Scientist: The starting design is a 72-residue minibinder: RRRRRRRKLAKKIEILEEAESDLEVIREEITSGDPPPDELKELEDVESNIIEWAAVLKEKIEKLMEELEEEQ

Its target is a YkgJ family cysteine cluster protein from Geobacteraceae, possibly just one domain: MRNSAMPNTPSITNNEDFSLCRACGGECCRTRPGIEAPARFLAAANPAEELARLLASGLWVLDRHYGVPYDPGKGETGDPDRIILYPRPATRRERAEGTLLVVPGAGECVLLGDEGCTLPFAERPRACQALEPASDFACTAAWTRFDAAREWRHHQDTVEGALALLDSRQ

Co-folded model of the target and the binder:
Amino acid sequence: MRNSAMPNTPSITNNEDFSLCRACGGECCRTRPGIEAPARFLAAANPAEELARLLASGLWVLDRHYGVPYDPGKGETGDPDRIILYPRPATRRERAEGTLLVVPGAGECVLLGDEGCTLPFAERPRACQALEPASDFACTAAWTRFDAAREWRHHQDTVEGALALLDSRQ
Amino acid sequence: RRRRRRRKLAKKIEILEEAESDLEVIREEITSGDPPPDELKELEDVESNIIEWAAVLKEKIEKLMEELEEEQ
């Protein structure tokens, strides 16, 4: 099975405590859906089409991050007048409103089921895979919205391409 | 050169107006939505980030407006 269709092995699977996650029933999904990373889409033959497919499902939205994070250790400077768009599952309210480009917010993830997230771990958004379990169910975010914005600033062409595909479909 | 700066100014103002509109939505959810504590914390973090970011953007807008006035 050297090249099966199995999901990508997440680098953080060892951080998941299955007994804690089963006990909480998906508390991380009740507050804010996790942001997906560009790598998910770059692995597809056509990244913009893959993103457009998710957005067209009505279960995914484009969230916003104000400003471009910078790394002063690399000699970078910030760019406060940029808005970075990145994809995540919708909240239940966003799903009900049908809004594709959303205001940053909080709320229950549309993918939350009775026993926690309905996605297999390997298919969950990057931010969800990066959560470190905690016994008080306040899991630590190891990959934050700032990390997401830092990655997505390089892939706004993919976002724009997906929006153009959605517009052409009506 | 002056035309390019005017386009930059217009774009920054548009971005600021969009952010201020988003901020109004977030503030209404905080005050009128009665969010659970964890959602409230997230909304307040987002609100703070937008406020701080908008303040920096406003300073850039003011500086650019001053530069355009000095070139007349």
């Amino acid at each position: 099975m050297r090249n099966s269709a199995m999901p990508n092995t997440p680098s953080i699977t060892n951080n998941e405590d299955f007994s804690l996650c089963r006990a909480c029933g998906g508390e991380c999904c009740r507050t804010r859906p996790g942001i997906e990373a560009p790598a998910r889409f770059l692995a597809a033959a056509n990244p913009a089409e893959e993103l457009a497919r998710l957005l067209a499902s009505g279960l995914w939205v484009l969230d916003r991050h104000y400003g471009v994070p910078y790394d002063p250790g690399k000699g970078e400077t910030g760019d406060p007048d940029r808005i970075i768009l990145y994809p995540r599952p919708a909240t239940r309210r966003e799903r009900a409103e049908g809004t594709l480009l959303v205001v940053p917010g909080a709320g229950e993830c549309v993918l939350l089921g009775d026993e926690g997230c309905t996605l297999p771990f390997a298919e969950r958004p990057r931010a969800c895979q990066a959560l470190e379990p905690a016994s008080d169910f306040a899991c630590t975010a190891a990959w934050t919205r700032f990390d997401a914005a830092r990655e997505w600033r390089h892939h706004q062409d993919t976002v724009e391409g997906a929006l153009a595909l959605l517009d052409s479909r009506q | 050169r002056r035309r390019r700066r005017r386009r930059k100014l217009a774009k920054k103002i548009e971005i600021l107006e969009e952010a201020e509109s988003d901020l109004e939505v977030i503030r209404e959810e905080i005050t009128s939505g009665d969010p659970p504590p964890d959602e409230l914390k997230e909304l307040e973090d987002v609100e703070s980030n937008i406020i701080e970011w908008a303040a920096v953007l406003k300073e850039k807008i003011e500086k650019l407006m001053e530069e355009l006035e000095e070139e007349q």

How does the binder sit?

Colleague: Its first helix lies against the target's R64, Y66, I83 and V103. The second runs from T31 and R32, along the P104–G107 loop, to Y66 and P80. Every structure and binding outcome here comes from prediction, not measurement.

Scientist: What does D22Q do in the binder's first helix?

Colleague: It is expected to hurt badly. D22 forms a salt bridge with the target's R64, hydrogen-bonds to Y66 and rests against Y66 and V103. The candidate has no reliable pose, plausibly because neutral glutamine cannot replace that charge pairing.

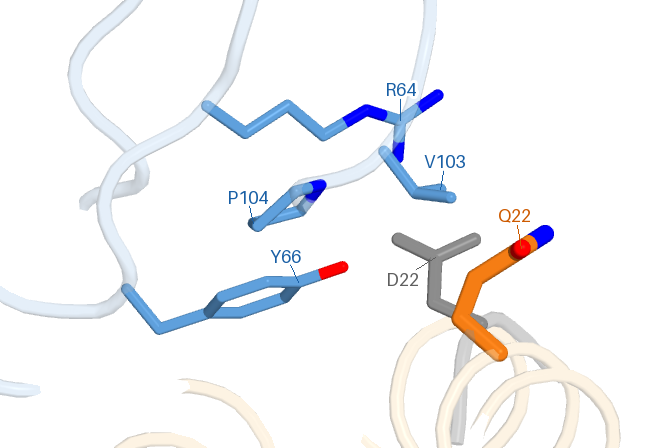
D22Q is shown near R64, Y66 and V103, with the old side chain gray, the new one orange and target residues blue. Here and below, any dashes link polar atoms that lie close in one sampled model; the text counts only contacts that most of the models share.

Scientist: And E42T, in the second helix?

Colleague: That is predicted to bind far worse. E42 lies against the target's R32 and A106, pairing with R32's charge. Threonine leaves the placement uncertain, perhaps because it is too short to fill that space.

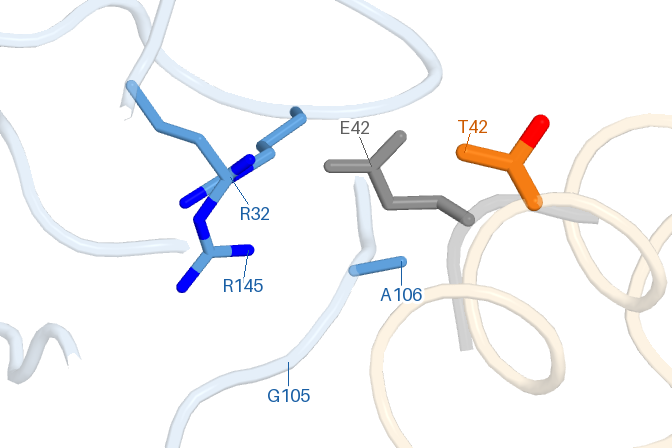
E42T is overlaid on the earlier pose near R32, A106 and R145.

Scientist: What about E39D on the same helix?

Colleague: It is expected to hurt greatly. E39 touches the target's T31, A106 and G107, while this candidate finds no convincing position. Aspartate keeps the charge, so lost length is a likely cause.

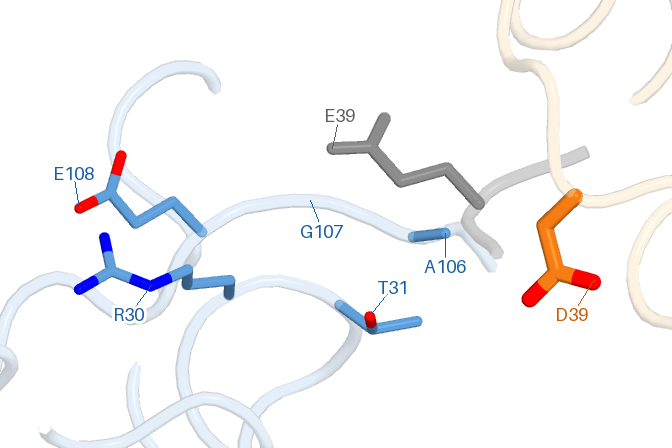
E39D is overlaid on the earlier pose near T31, A106 and G107.

Scientist: And E39Q?

Colleague: It is predicted to bind better and becomes the running best. Glutamine stays against T31 and A106 and adds a hydrogen bond to the backbone of the target's R30. Its amide can donate such a bond, unlike a charged carboxylate, which may explain the gain.

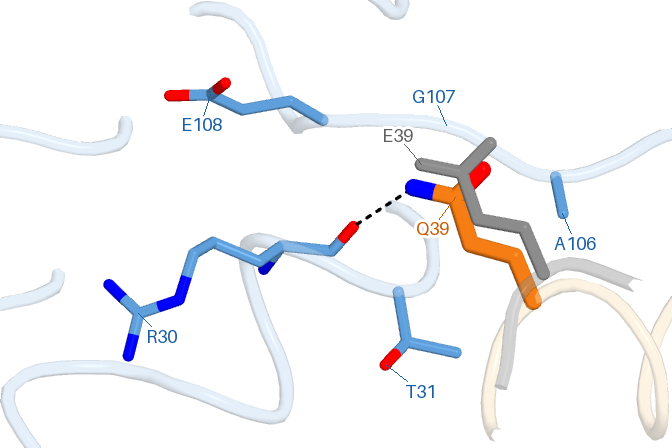
E39Q is shown near R30, T31 and A106.

Scientist: With Q39 in place, how does E42D fare?

Colleague: The candidate is predicted to bind worse. In the running best, E42 forms salt bridges with the target's R32 and R145 and touches A106. Aspartate keeps only R32, apparently lacking the reach for the rest.

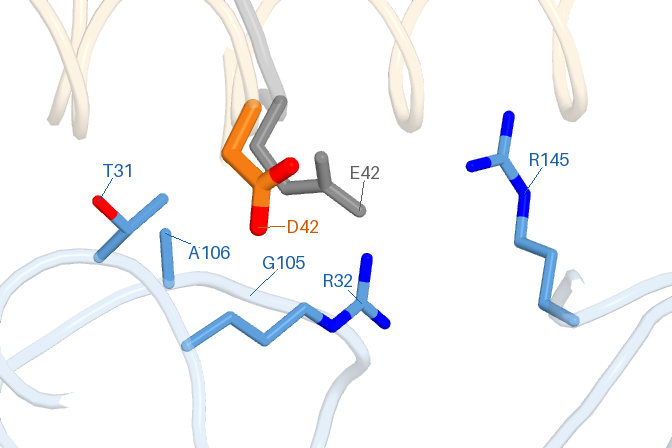
E42D is shown near R32, A106 and R145.

Scientist: What happens with Q39S?

Colleague: It is expected to hurt severely, and no dependable pose emerges. Serine is probably too short to reproduce glutamine's bond to R30 and its packing against T31 and A106.

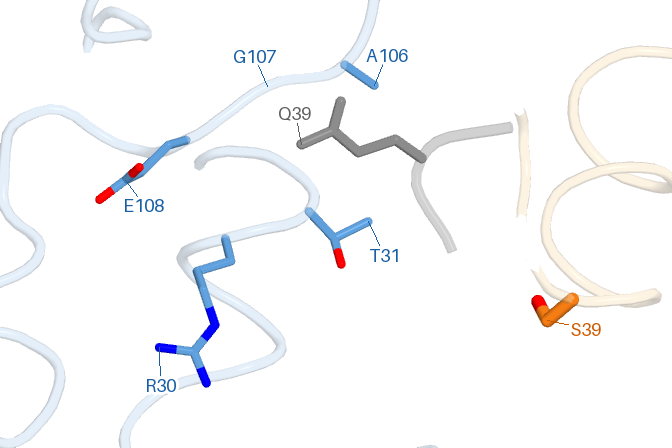
Q39S is overlaid on the earlier pose near R30, T31 and A106.

Scientist: How about A19F in the first helix?

Colleague: It is predicted to bind much worse. A19 rests against the target's Y66, where a phenyl ring may not fit. The candidate's placement is too uncertain to confirm a clash.

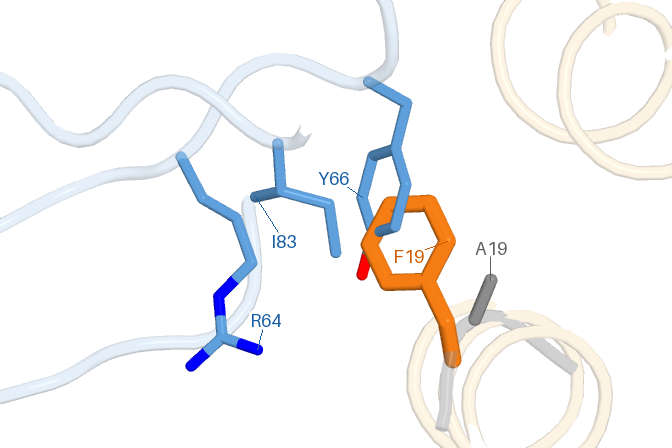
A19F is overlaid on the earlier pose near R64, Y66 and I83.

Scientist: And K60F, further along the second helix?

Colleague: Predicted binding is about the same, so K60 stays. Phenylalanine touches the target's P80 as lysine does, and the binder's L57 picks up D81 without evident benefit.

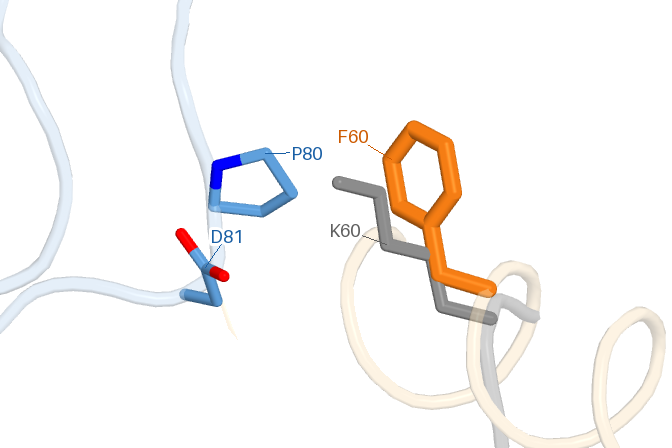
K60F is shown near P80 and D81.

Scientist: What does W53F do on that helix?

Colleague: It is expected to help, and it joins Q39 in the running best. Tryptophan contacts the target's Y66, G67 and P80, hydrogen-bonding to P80's backbone. Phenylalanine loses that bond but extends the packing to D81, R82 and I83, suggesting the smaller ring settles in more snugly. The binder's K60 shifts from P80 to D81.

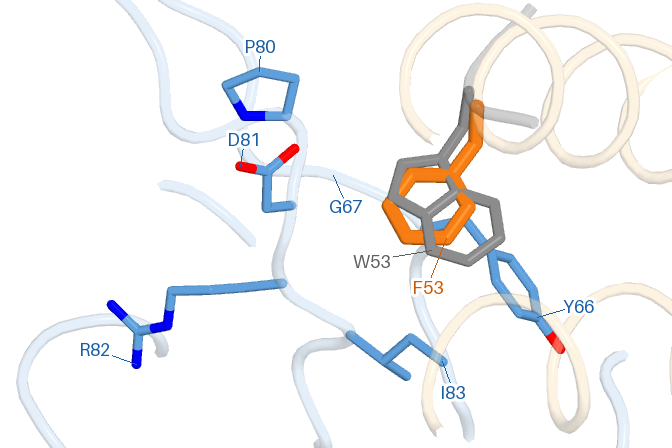
W53F is shown near Y66, G67 and P80–I83.

Scientist: What about I26V in the first helix?

Colleague: It is expected to make little difference, and I26 stays. Isoleucine leans on the target's V103, whereas valine only grazes V103 and P104. A slightly smaller hydrophobic group seems tolerable.

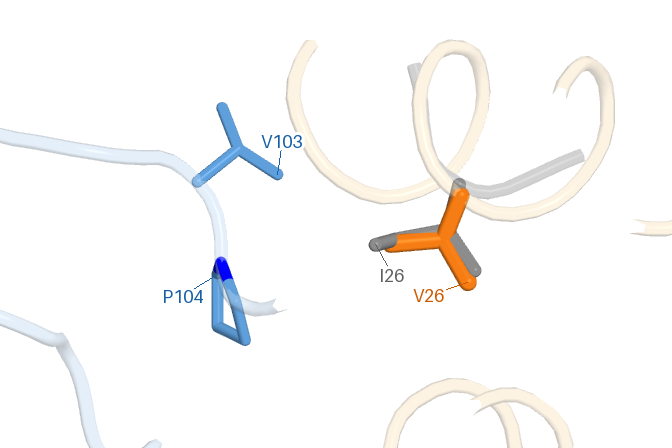
I26V is shown near V103 and P104.

Scientist: And D45Y in the second?

Colleague: That candidate is predicted to bind far worse and has no trustworthy pose. D45 only brushes the target's R145, so its contacts don't explain so large a loss.

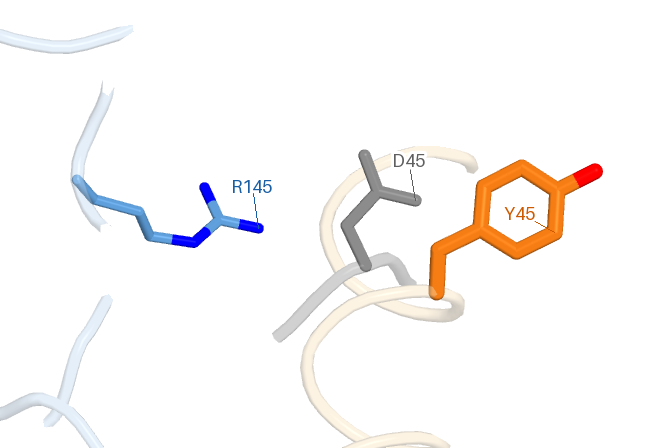
D45Y is overlaid on the earlier pose near R145.

Scientist: How does K60G fare?

Colleague: It is expected to be roughly neutral and isn't kept. Lysine now lies against the target's D81 in a salt bridge, while glycine makes no lasting contact. That pairing appears dispensable.

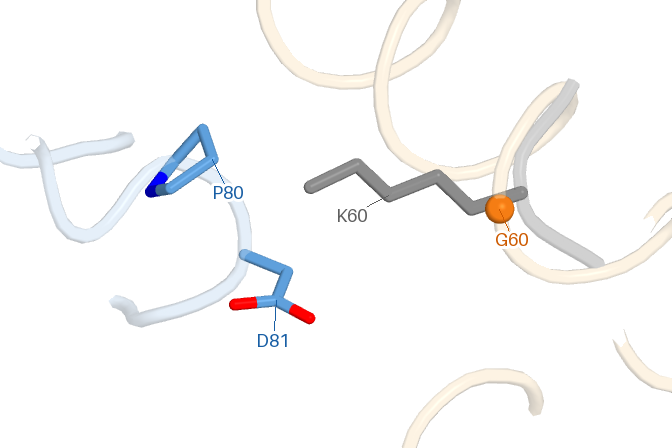
K60G is shown near P80 and D81.

Scientist: What about D45Q?

Colleague: It is expected to hurt. Glutamine reaches the target's F146 where aspartate skims R145, and the binder's E42 gains packing against R145. However, I15 leaves the target's I83 and Q39 loses its bond to R30. This shift may cost more than it gains, even though the binder's D38 also moves away from the target's like-charged E27.

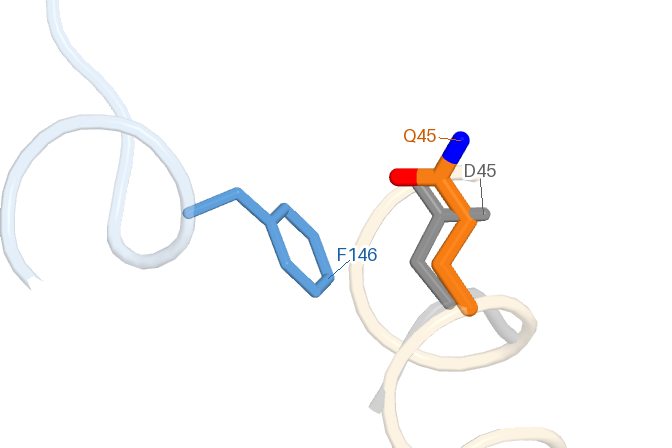
D45Q is shown near F146, with the old binder overlaid on the new pose.

Scientist: And E18L in the first helix?

Colleague: It is predicted to bind better, so the running best now carries L18, Q39 and F53. Glutamate pairs with the target's R64 and touches I83; leucine simply packs against R64. The binder's D22 gains contact with P104, while F53 loses I83. Possibly leucine suits the nonpolar stretch of arginine's side chain, with D22 still answering its charge.

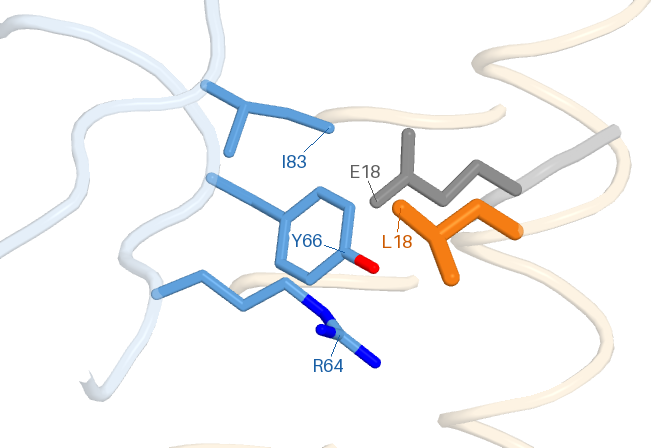
E18L is shown near R64, Y66 and I83.

Scientist: What does E42D do in this background?

Colleague: Again it is predicted to bind worse. Aspartate keeps the salt bridge with R145 this time, but loses R32 and A106. The binder's Q39 also loses G107, and F53 loses R82. The shorter acid seems unable to span the site.

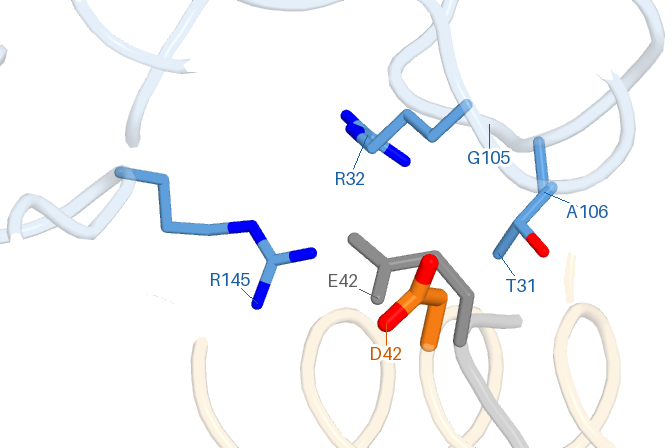
E42D is shown near R32, A106 and R145.

Scientist: And E42F?

Colleague: Predicted binding is essentially unchanged, so E42 stays. Phenylalanine gives up the salt bridges but lies against the target's R32, G105, A106 and R145. The binder's D45 forms a salt bridge with R145, N49 hydrogen-bonds to it, and L18 touches I83, while Q39 loses G107. A large side chain, aided by its neighbors, can apparently make up for the missing charge.

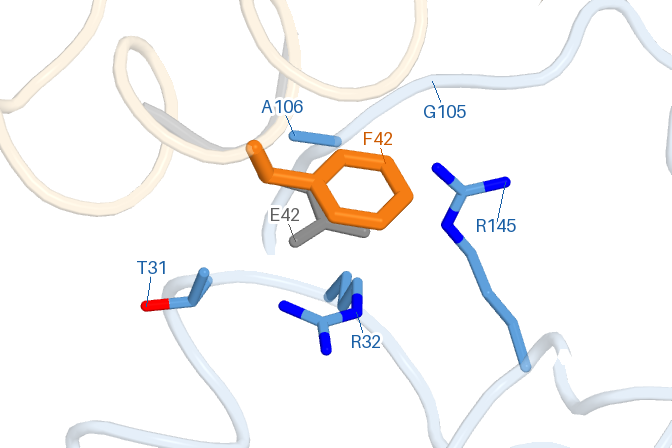
E42F is shown near R32, G105, A106 and R145.

Scientist: What about I26T?

Colleague: It is expected to hurt. Threonine loses isoleucine's contact with the target's V103 and scarcely reaches P104. Since similarly sized valine is tolerated, the polar hydroxyl is the likelier problem.

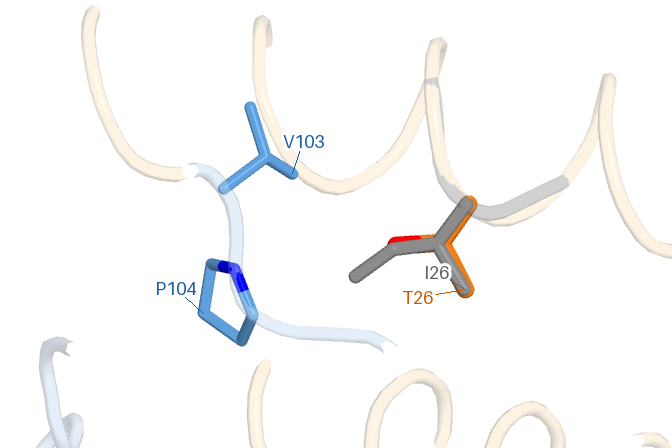
I26T is shown near V103 and P104.

Scientist: Which design is best overall?

Colleague: The one with E18L, E39Q and W53F, predicted to bind far better than the start, with a confidently modelled interface: RRRRRRRKLAKKIEILELAESDLEVIREEITSGDPPPDQLKELEDVESNIIEFAAVLKEKIEKLMEELEEEQ

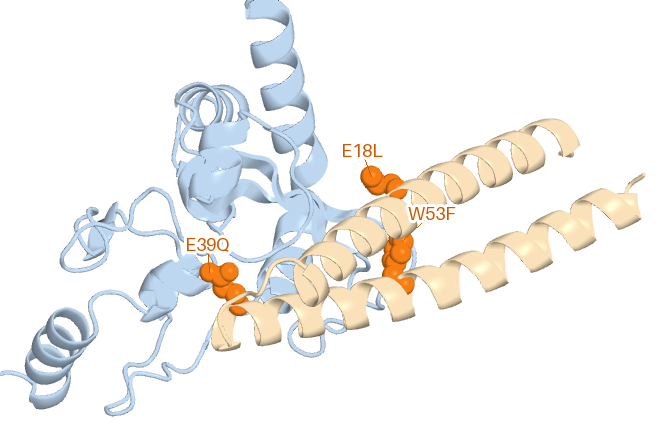
The final complex shows the target in pale blue, the binder in pale orange and the changed side chains as orange spheres.

Scientist: So what does this target want from a binder?

Colleague: On the first helix, the predictions favor aspartate at 22 facing the target's R64 and Y66, leucine at 18 against R64, small alanine at 19 beside Y66, and a hydrophobic residue at 26 near V103.

On the second, they favor glutamine at 39 to reach R30's backbone, and phenylalanine at 53 between Y66 and the P80 loop. Position 42 needs enough size to span R32 and R145, which glutamate or phenylalanine supplies. Position 60 is permissive.

They argue against short side chains at 39 or 42, a bulky ring at 19, glutamine at 22, threonine at 26, and replacing D45 with tyrosine or glutamine.